# Fitting a minibinder to a Methylococcaceae endonuclease

The target is an endonuclease from Methylococcaceae, or possibly one domain of it. Its site comprises a helix, neighbouring strands and adjoining loops.

Target sequence: MNWSVYIILCTDGSLYTGVTTDMSRRYQQHTQGKGAKYFYGRKPKELVFLENGHSKRTACQREAAIKKLPKLKKLELIDLAKPLEFK

Starting binder, 72 residues: SEKLRRLAFKLRILIHLIQQAGGHSARTKSIKRQARQAVAQGDLDAAQILFNKLVEVFKELEEEEKRRQQQQ

The predicted pose of the binder on its target:
Amino acid sequence: MNWSVYIILCTDGSLYTGVTTDMSRRYQQHTQGKGAKYFYGRKPKELVFLENGHSKRTACQREAAIKKLPKLKKLELIDLAKPLEFK
Amino acid sequence: SEKLRRLAFKLRILIHLIQQAGGHSARTKSIKRQARQAVAQGDLDAAQILFNKLVEVFKELEEEEKRRQQQQ
Repeated sequence: MNWSVYIILCTDGSLYTGVTTDMSRRYQQHTQGKGAKYFYGRKPKELVFLENGHSKRTACQREAAIKKLPKLKKLELIDLAKPLEFK
Repeated sequence: SEKLRRLAFKLRILIHLIQQAGGHSARTKSIKRQARQAVAQGDLDAAQILFNKLVEVFKELEEEEKRRQQQQ
């Protein structure tokens, strides 16, 4: 149960959803252009949602569900989330 | 103050979304300023009302962009 689901706010206003076992490493990869292809033309601005305690399967299911949400619905989700801890 | 902190966080995100969607009108700038002021004053009720106004601004911006794309 070491998978996390996350949302990154990009400088252009887009919201990226992903999963990882190490949020700090993954965020750094995205800022360096070594992560998802999504970030080849978009710059991460801030981590805005982190949901720990998932299995790989439940993280992927949650990721898929979140990706379908409009931006305003993602903002509502962020409101319900636990305050972020990120190093 | 937990509710205020969460609202302030959402507000910052929403303001960024509006800015990137082209929300630069004098009216929109005035609402942004008032919302930030309400948060700074600890006025949760005013901040919530102003946040809801900014949600409507963002919906209008998204609808306008959608119409623009349909015309192409």

The binder's helix 1 lies across hydrophobic target residues V48, L75 and I78, which are flanked by acidic E46 and D79. Helix 3 meets target K71, L72 and L75.

All structures and binding outcomes here are computed, not measured. Each variant makes replacements in the parent sequence, the best binder so far.

## The acidic rim and hydrophobic centre

Problem: How do R6->K, V55->F and K59->E look for binding?

Solution: Poor; predicted binding deteriorates. Lysine 6 forms a salt bridge with target D79 but lacks arginine's hydrogen bonds to the backbone of D79 and A81. The bulkier F55 reaches beyond target L72 to L75 and E76, while E59 stays against L72. No single replacement can be blamed.

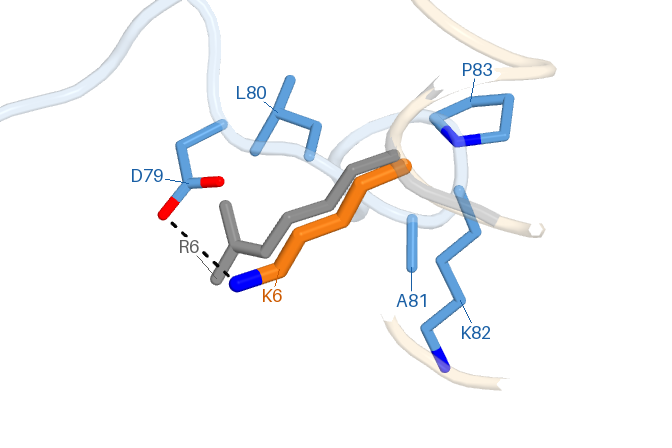
R6->K beside target D79 to P83, with the old side chain gray, the new one orange and target residues blue. Each close-up shows one of several predicted models, with close polar atoms joined by dashes; a bond that most other predictions lack is treated as absent in the text.

Problem: What is the expected effect of R5->K, R6->E and F51->H?

Solution: They are expected to diminish binding greatly. E6 loses the backbone hydrogen bonds and brings negative charge near target D79, which may repel it. Binder K10 also loses its salt bridge to D79. H51 gives up packing against target L75, and K5 makes no lasting contact.

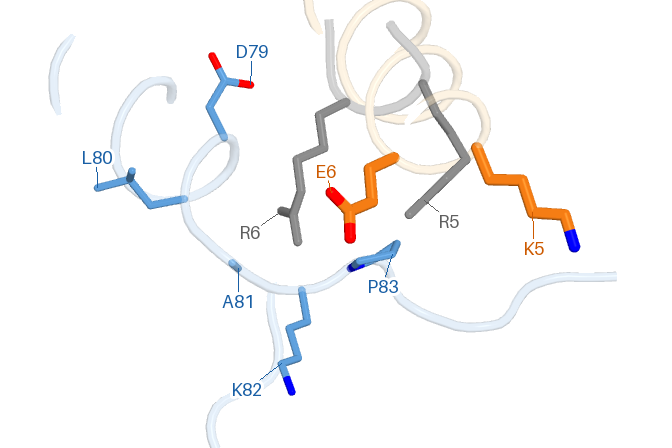
R6->E and R5->K near target D79, A81 and P83.

Problem: Do F9->Y, K10->R and K32->I strengthen or weaken the complex?

Solution: They strengthen the modelled complex, and all enter the parent sequence. Tyrosine keeps a ring against target I78 and adds a hydrogen bond to E46. R10 preserves the salt bridge with target D79, while position 32, in helix 2, stays off the interface. The new hydroxyl plausibly helps, but its effect is not isolated.

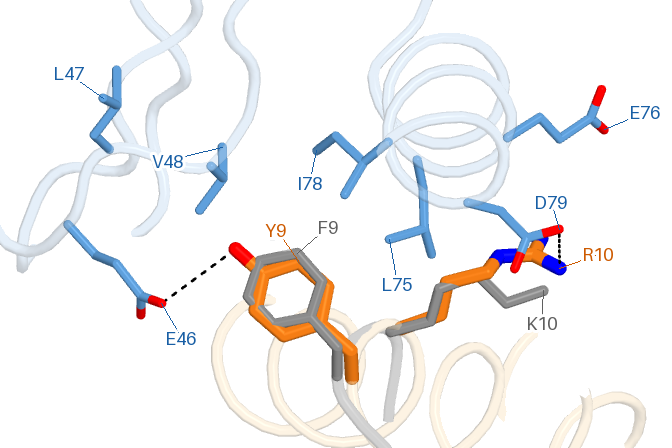
F9->Y and K10->R with target E46, V48, L75, I78 and D79.

Problem: How does I13->L look for binding?

Solution: Very poor; predicted binding falls sharply. Both side chains nestle against target V48 and L75, so the contacts do not explain the loss.

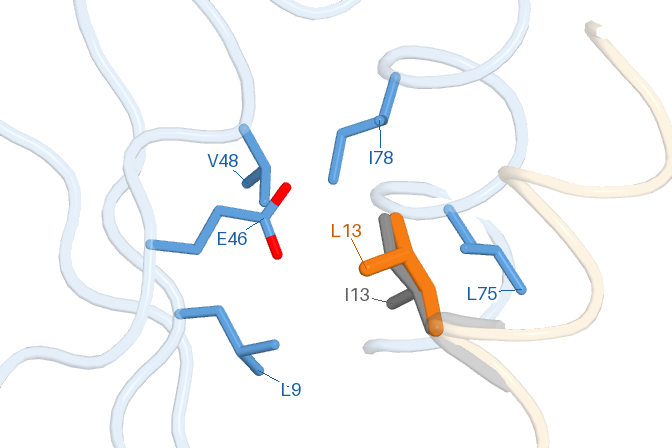
I13->L among target L9, V48, L75 and I78.

## Helix 2 and the contact face of helices 1 and 3

Problem: What effect is expected from R27->H?

Solution: Essentially none is expected, and the parent sequence stays. Neither side chain at this helix 2 position touches the target consistently.

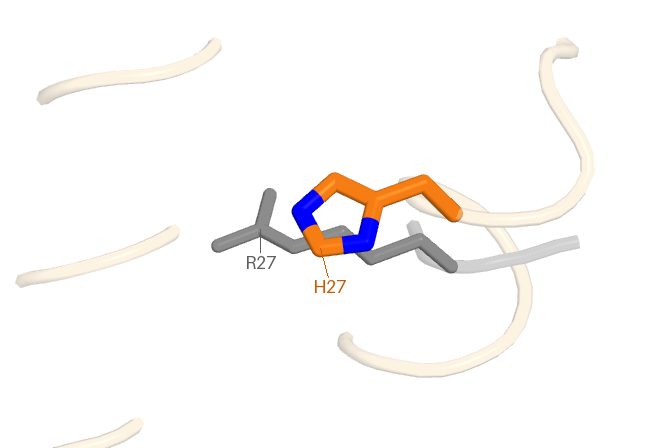
R27->H, with no target residue near enough to draw.

Problem: Does L14->A strengthen or weaken the complex?

Solution: It greatly weakens the predicted complex. L14 rests against target L75, and with alanine no reliable binding pose emerges. A methyl group is probably too short to maintain that hydrophobic packing.

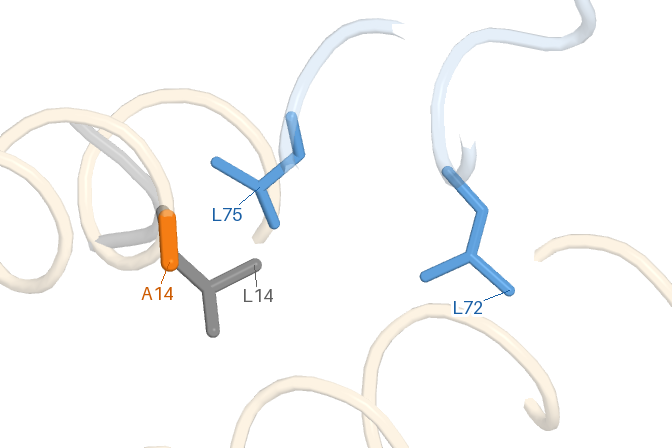
L14->A opposite target L72 and L75.

Problem: How do Y9->F, R12->D and V55->I look for binding?

Solution: Very poor; computed binding deteriorates steeply, and the binder cannot be placed with confidence. The replacements remove both the hydroxyl and the positive charge that engage target E46, and add bulk beside target L72. Their separate effects are unknown.

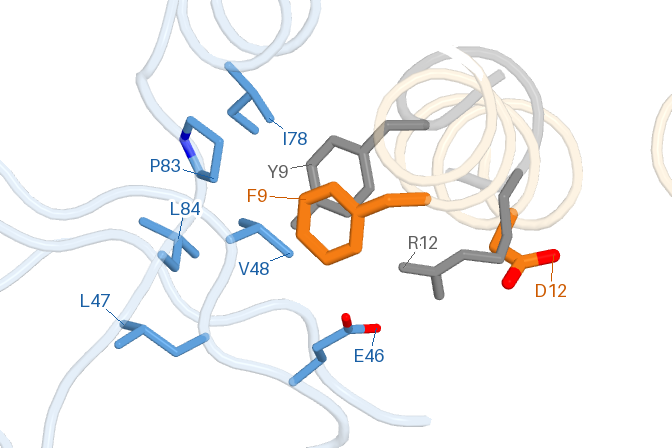
Y9->F and R12->D near target E46, V48, I78 and P83.

Problem: What should we expect from R12->H, L14->K and H16->R?

Solution: Binding is expected to diminish greatly, with no dependable pose. In the parent sequence, R12 pairs with target E46, and H16 fits against target L9, T11 and K45 while hydrogen bonding to the backbone of C10 and T11. Arginine may not fit that niche, and lysine 14 would put a charge against hydrophobic target L75.

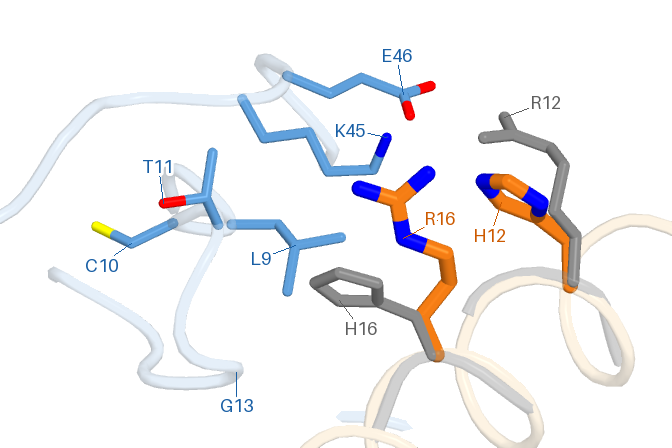
H16->R and R12->H laid onto the parent's pose, near target L9, C10, T11, K45 and E46.

Problem: Do L7->V, L17->H and K59->R strengthen or weaken the complex?

Solution: They weaken it severely in the prediction, leaving its arrangement uncertain. In the parent sequence, L17 covers target G13, K59 leans on target L72, and L7 has no steady partner. Polar histidine may suit position 17 badly, though the other replacements could contribute.

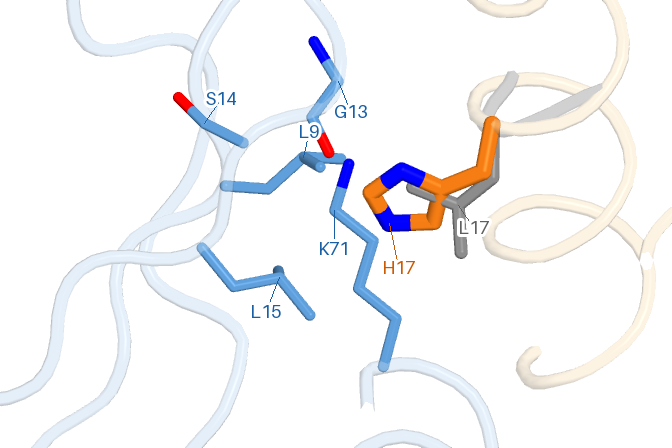
L17->H laid onto the parent's pose, near target L9, G13 and K71.

Problem: How do R12->E, L17->M and V55->L look for binding?

Solution: Promising: predicted binding improves, and this variant becomes the parent sequence. Position 12 loses its salt bridge to target E46, so that pairing appears dispensable here. Long, flexible M17 reaches target K71 instead of G13, and L55 stays on target L72. Binder R6 also gains a hydrogen bond to the backbone of target D79. The credit cannot be assigned to one replacement.

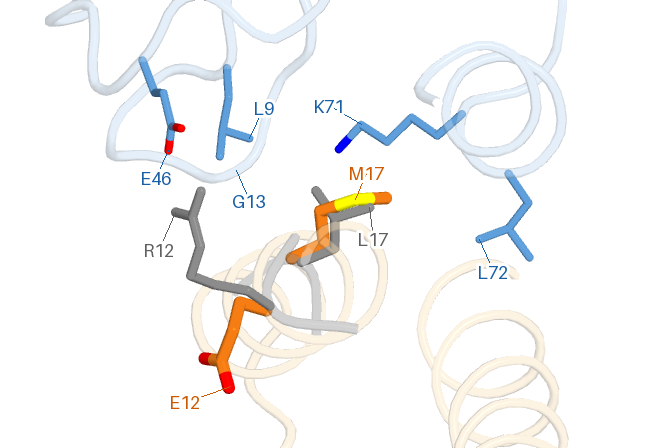
L17->M and R12->E with target G13, E46 and K71.

Problem: What is the expected effect of Y9->F, M17->L and L55->V?

Solution: They are expected to diminish binding greatly. F9 cannot hydrogen bond to target E46, L17 returns from target K71 to G13, and V55 still meets target L72. Binder R6 also loses its salt bridge to target D79. The altered contacts suggest positions 9 or 17 as the cause.

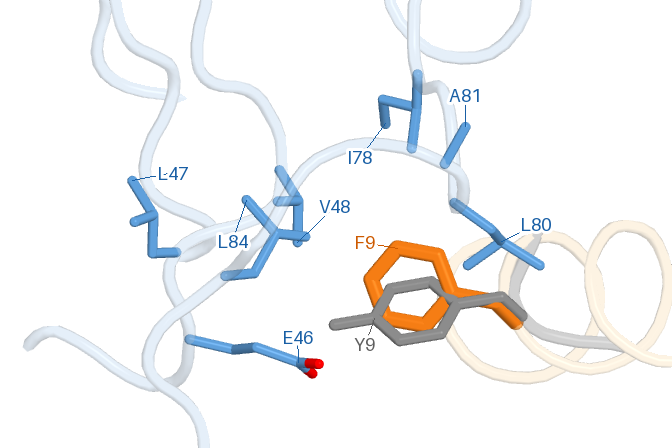
Y9->F beside target E46, V48 and I78.

## The target's loops

Problem: Does R5->K strengthen or weaken the complex?

Solution: It is predicted to do neither, and R5 stays. Both long, positively charged side chains lie against target A81, a contact that apparently needs nothing unique to arginine.

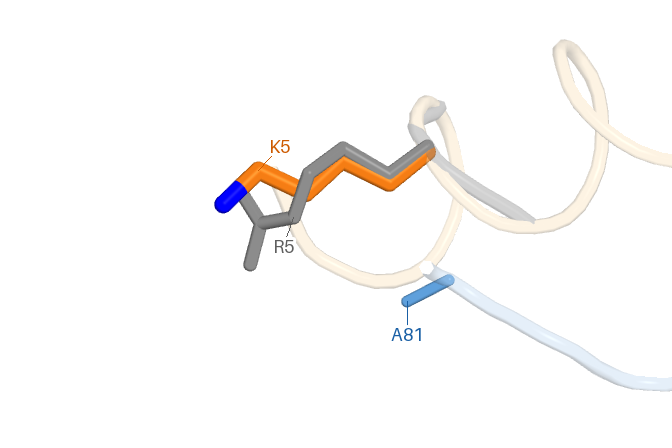
R5->K beside target A81.

Problem: How does Q20->M look for binding?

Solution: Very poor; modelled binding drops substantially. Glutamine lies along target T11, D12 and G13, whereas methionine loses T11. Farther off, binder R6 loses its salt bridge and R10 its packing against target L75. A polar amide probably suits this polar loop better.

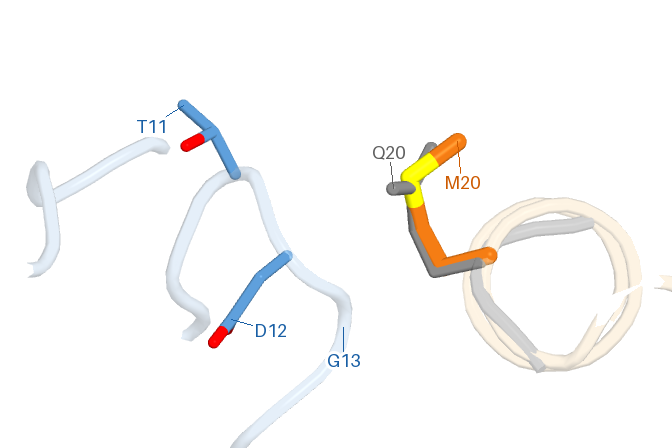
Q20->M at target T11, D12 and G13.

## The target's helix and its surroundings

Problem: What effect is expected from F51->Q?

Solution: Binding is expected to diminish greatly. F51 only grazes target L75, and glutamine has no stable contact, so direct packing explains little. The ring may instead support the binder's own helices, which would fit the accompanying loss of binder R6's salt bridge to target D79.

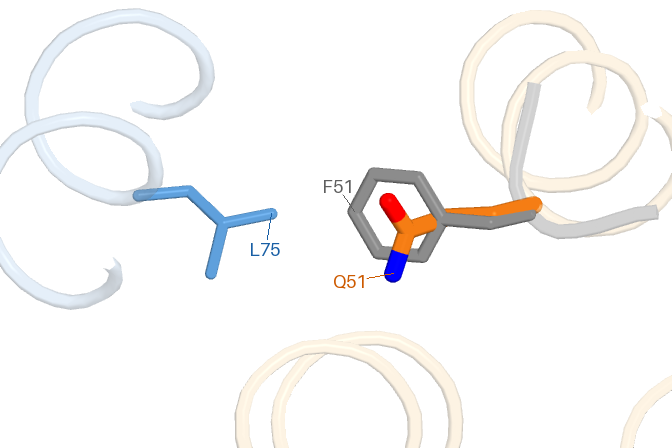
F51->Q near target L75.

Problem: Do E2->M, I13->L and L55->A strengthen or weaken the complex?

Solution: They do neither in the prediction, and none is kept. Position 2 still just brushes target A81, and A55 stays on target L72. L13 loses target L9 but retains V48, L75 and I78. Since I13->L alone is very costly in an earlier parent sequence, its effect seems to depend on the surrounding residues.

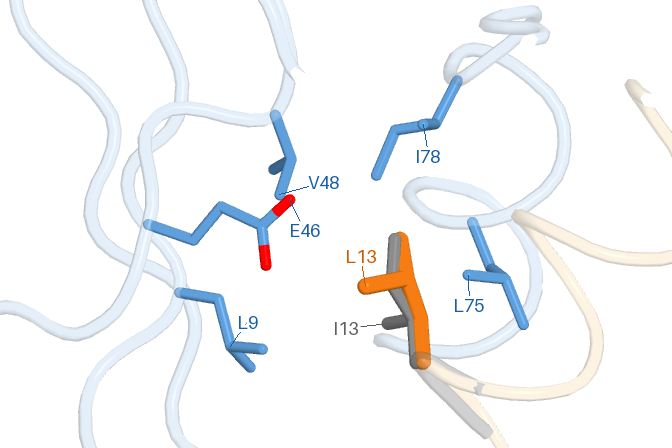
I13->L with target L9, V48, L75 and I78.

Problem: How does L55->V look for binding?

Solution: Promising: predicted binding improves, and valine returns to the parent sequence. Both residues touch target L72, so the contacts offer no clear reason. This isolated result suggests that the earlier gain involving V55->L, and the loss involving L55->V, arise from their companion replacements.

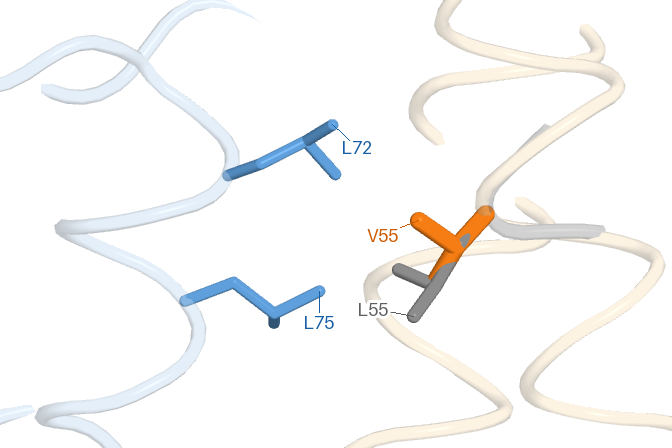
L55->V opposite target L72 and L75.

Problem: What should we expect from R6->D, Y9->D and K59->R?

Solution: Binding is expected to diminish greatly, and no trustworthy pose remains. Short, negative aspartates replace the residues that bond to target D79 and E46, probably bringing repulsion as well as lost packing. The role of K59->R, beside target L72, cannot be separated.

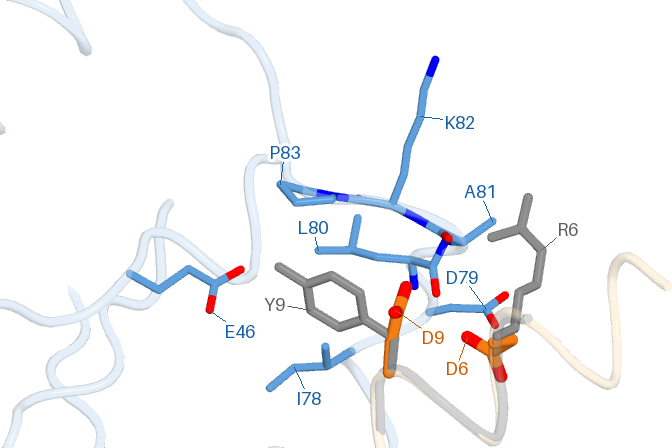
Y9->D and R6->D laid onto the parent's pose, near target E46 and I78 to P83.

## The whole interface

The best design is the variant made by L55->V alone. It is predicted to bind far better than the start, from which it differs by F9->Y, K10->R, R12->E, L17->M and K32->I.

Final sequence: SEKLRRLAYRLEILIHMIQQAGGHSARTKSIIRQARQAVAQGDLDAAQILFNKLVEVFKELEEEEKRRQQQQ

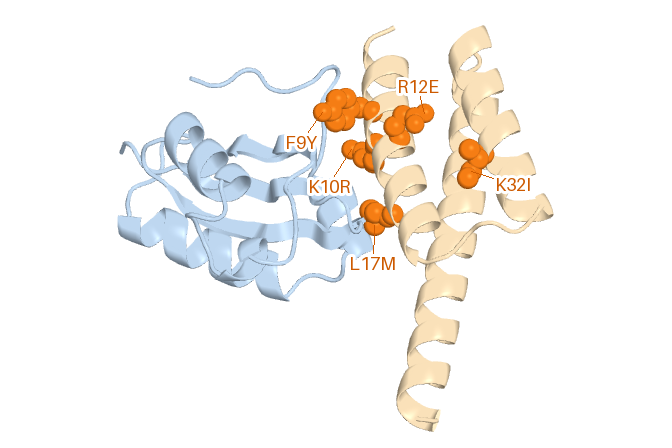
The final complex, with the target pale blue, the binder pale orange and side chains that differ from the start as orange spheres.

The predictions favor a helix 1 with a hydrophobic centre and polar anchors on either side. Binder I13 and L14 cover target L75, and M17 reaches target K71. On one side, arginines 6 and 10 engage target D79 and nearby backbone, while Y9 offers a hydroxyl to target E46. On the other, H16 and Q20 fit the target's loop around T11. In helix 3, valine is preferred to leucine at 55, where it joins F58 and K59 against target L72, and F51 is worth keeping despite its marginal contact.

The predictions argue against shrinking position 14 to alanine, or using methionine at 20 or glutamine at 51, and leucine at 13 is risky. Combined replacements also caution against acids at 6 and 9, lysine at 14, arginine at 16 and histidine at 17. Positions 5 and 27 tolerate the replacements tried, and position 12 need not supply a salt bridge.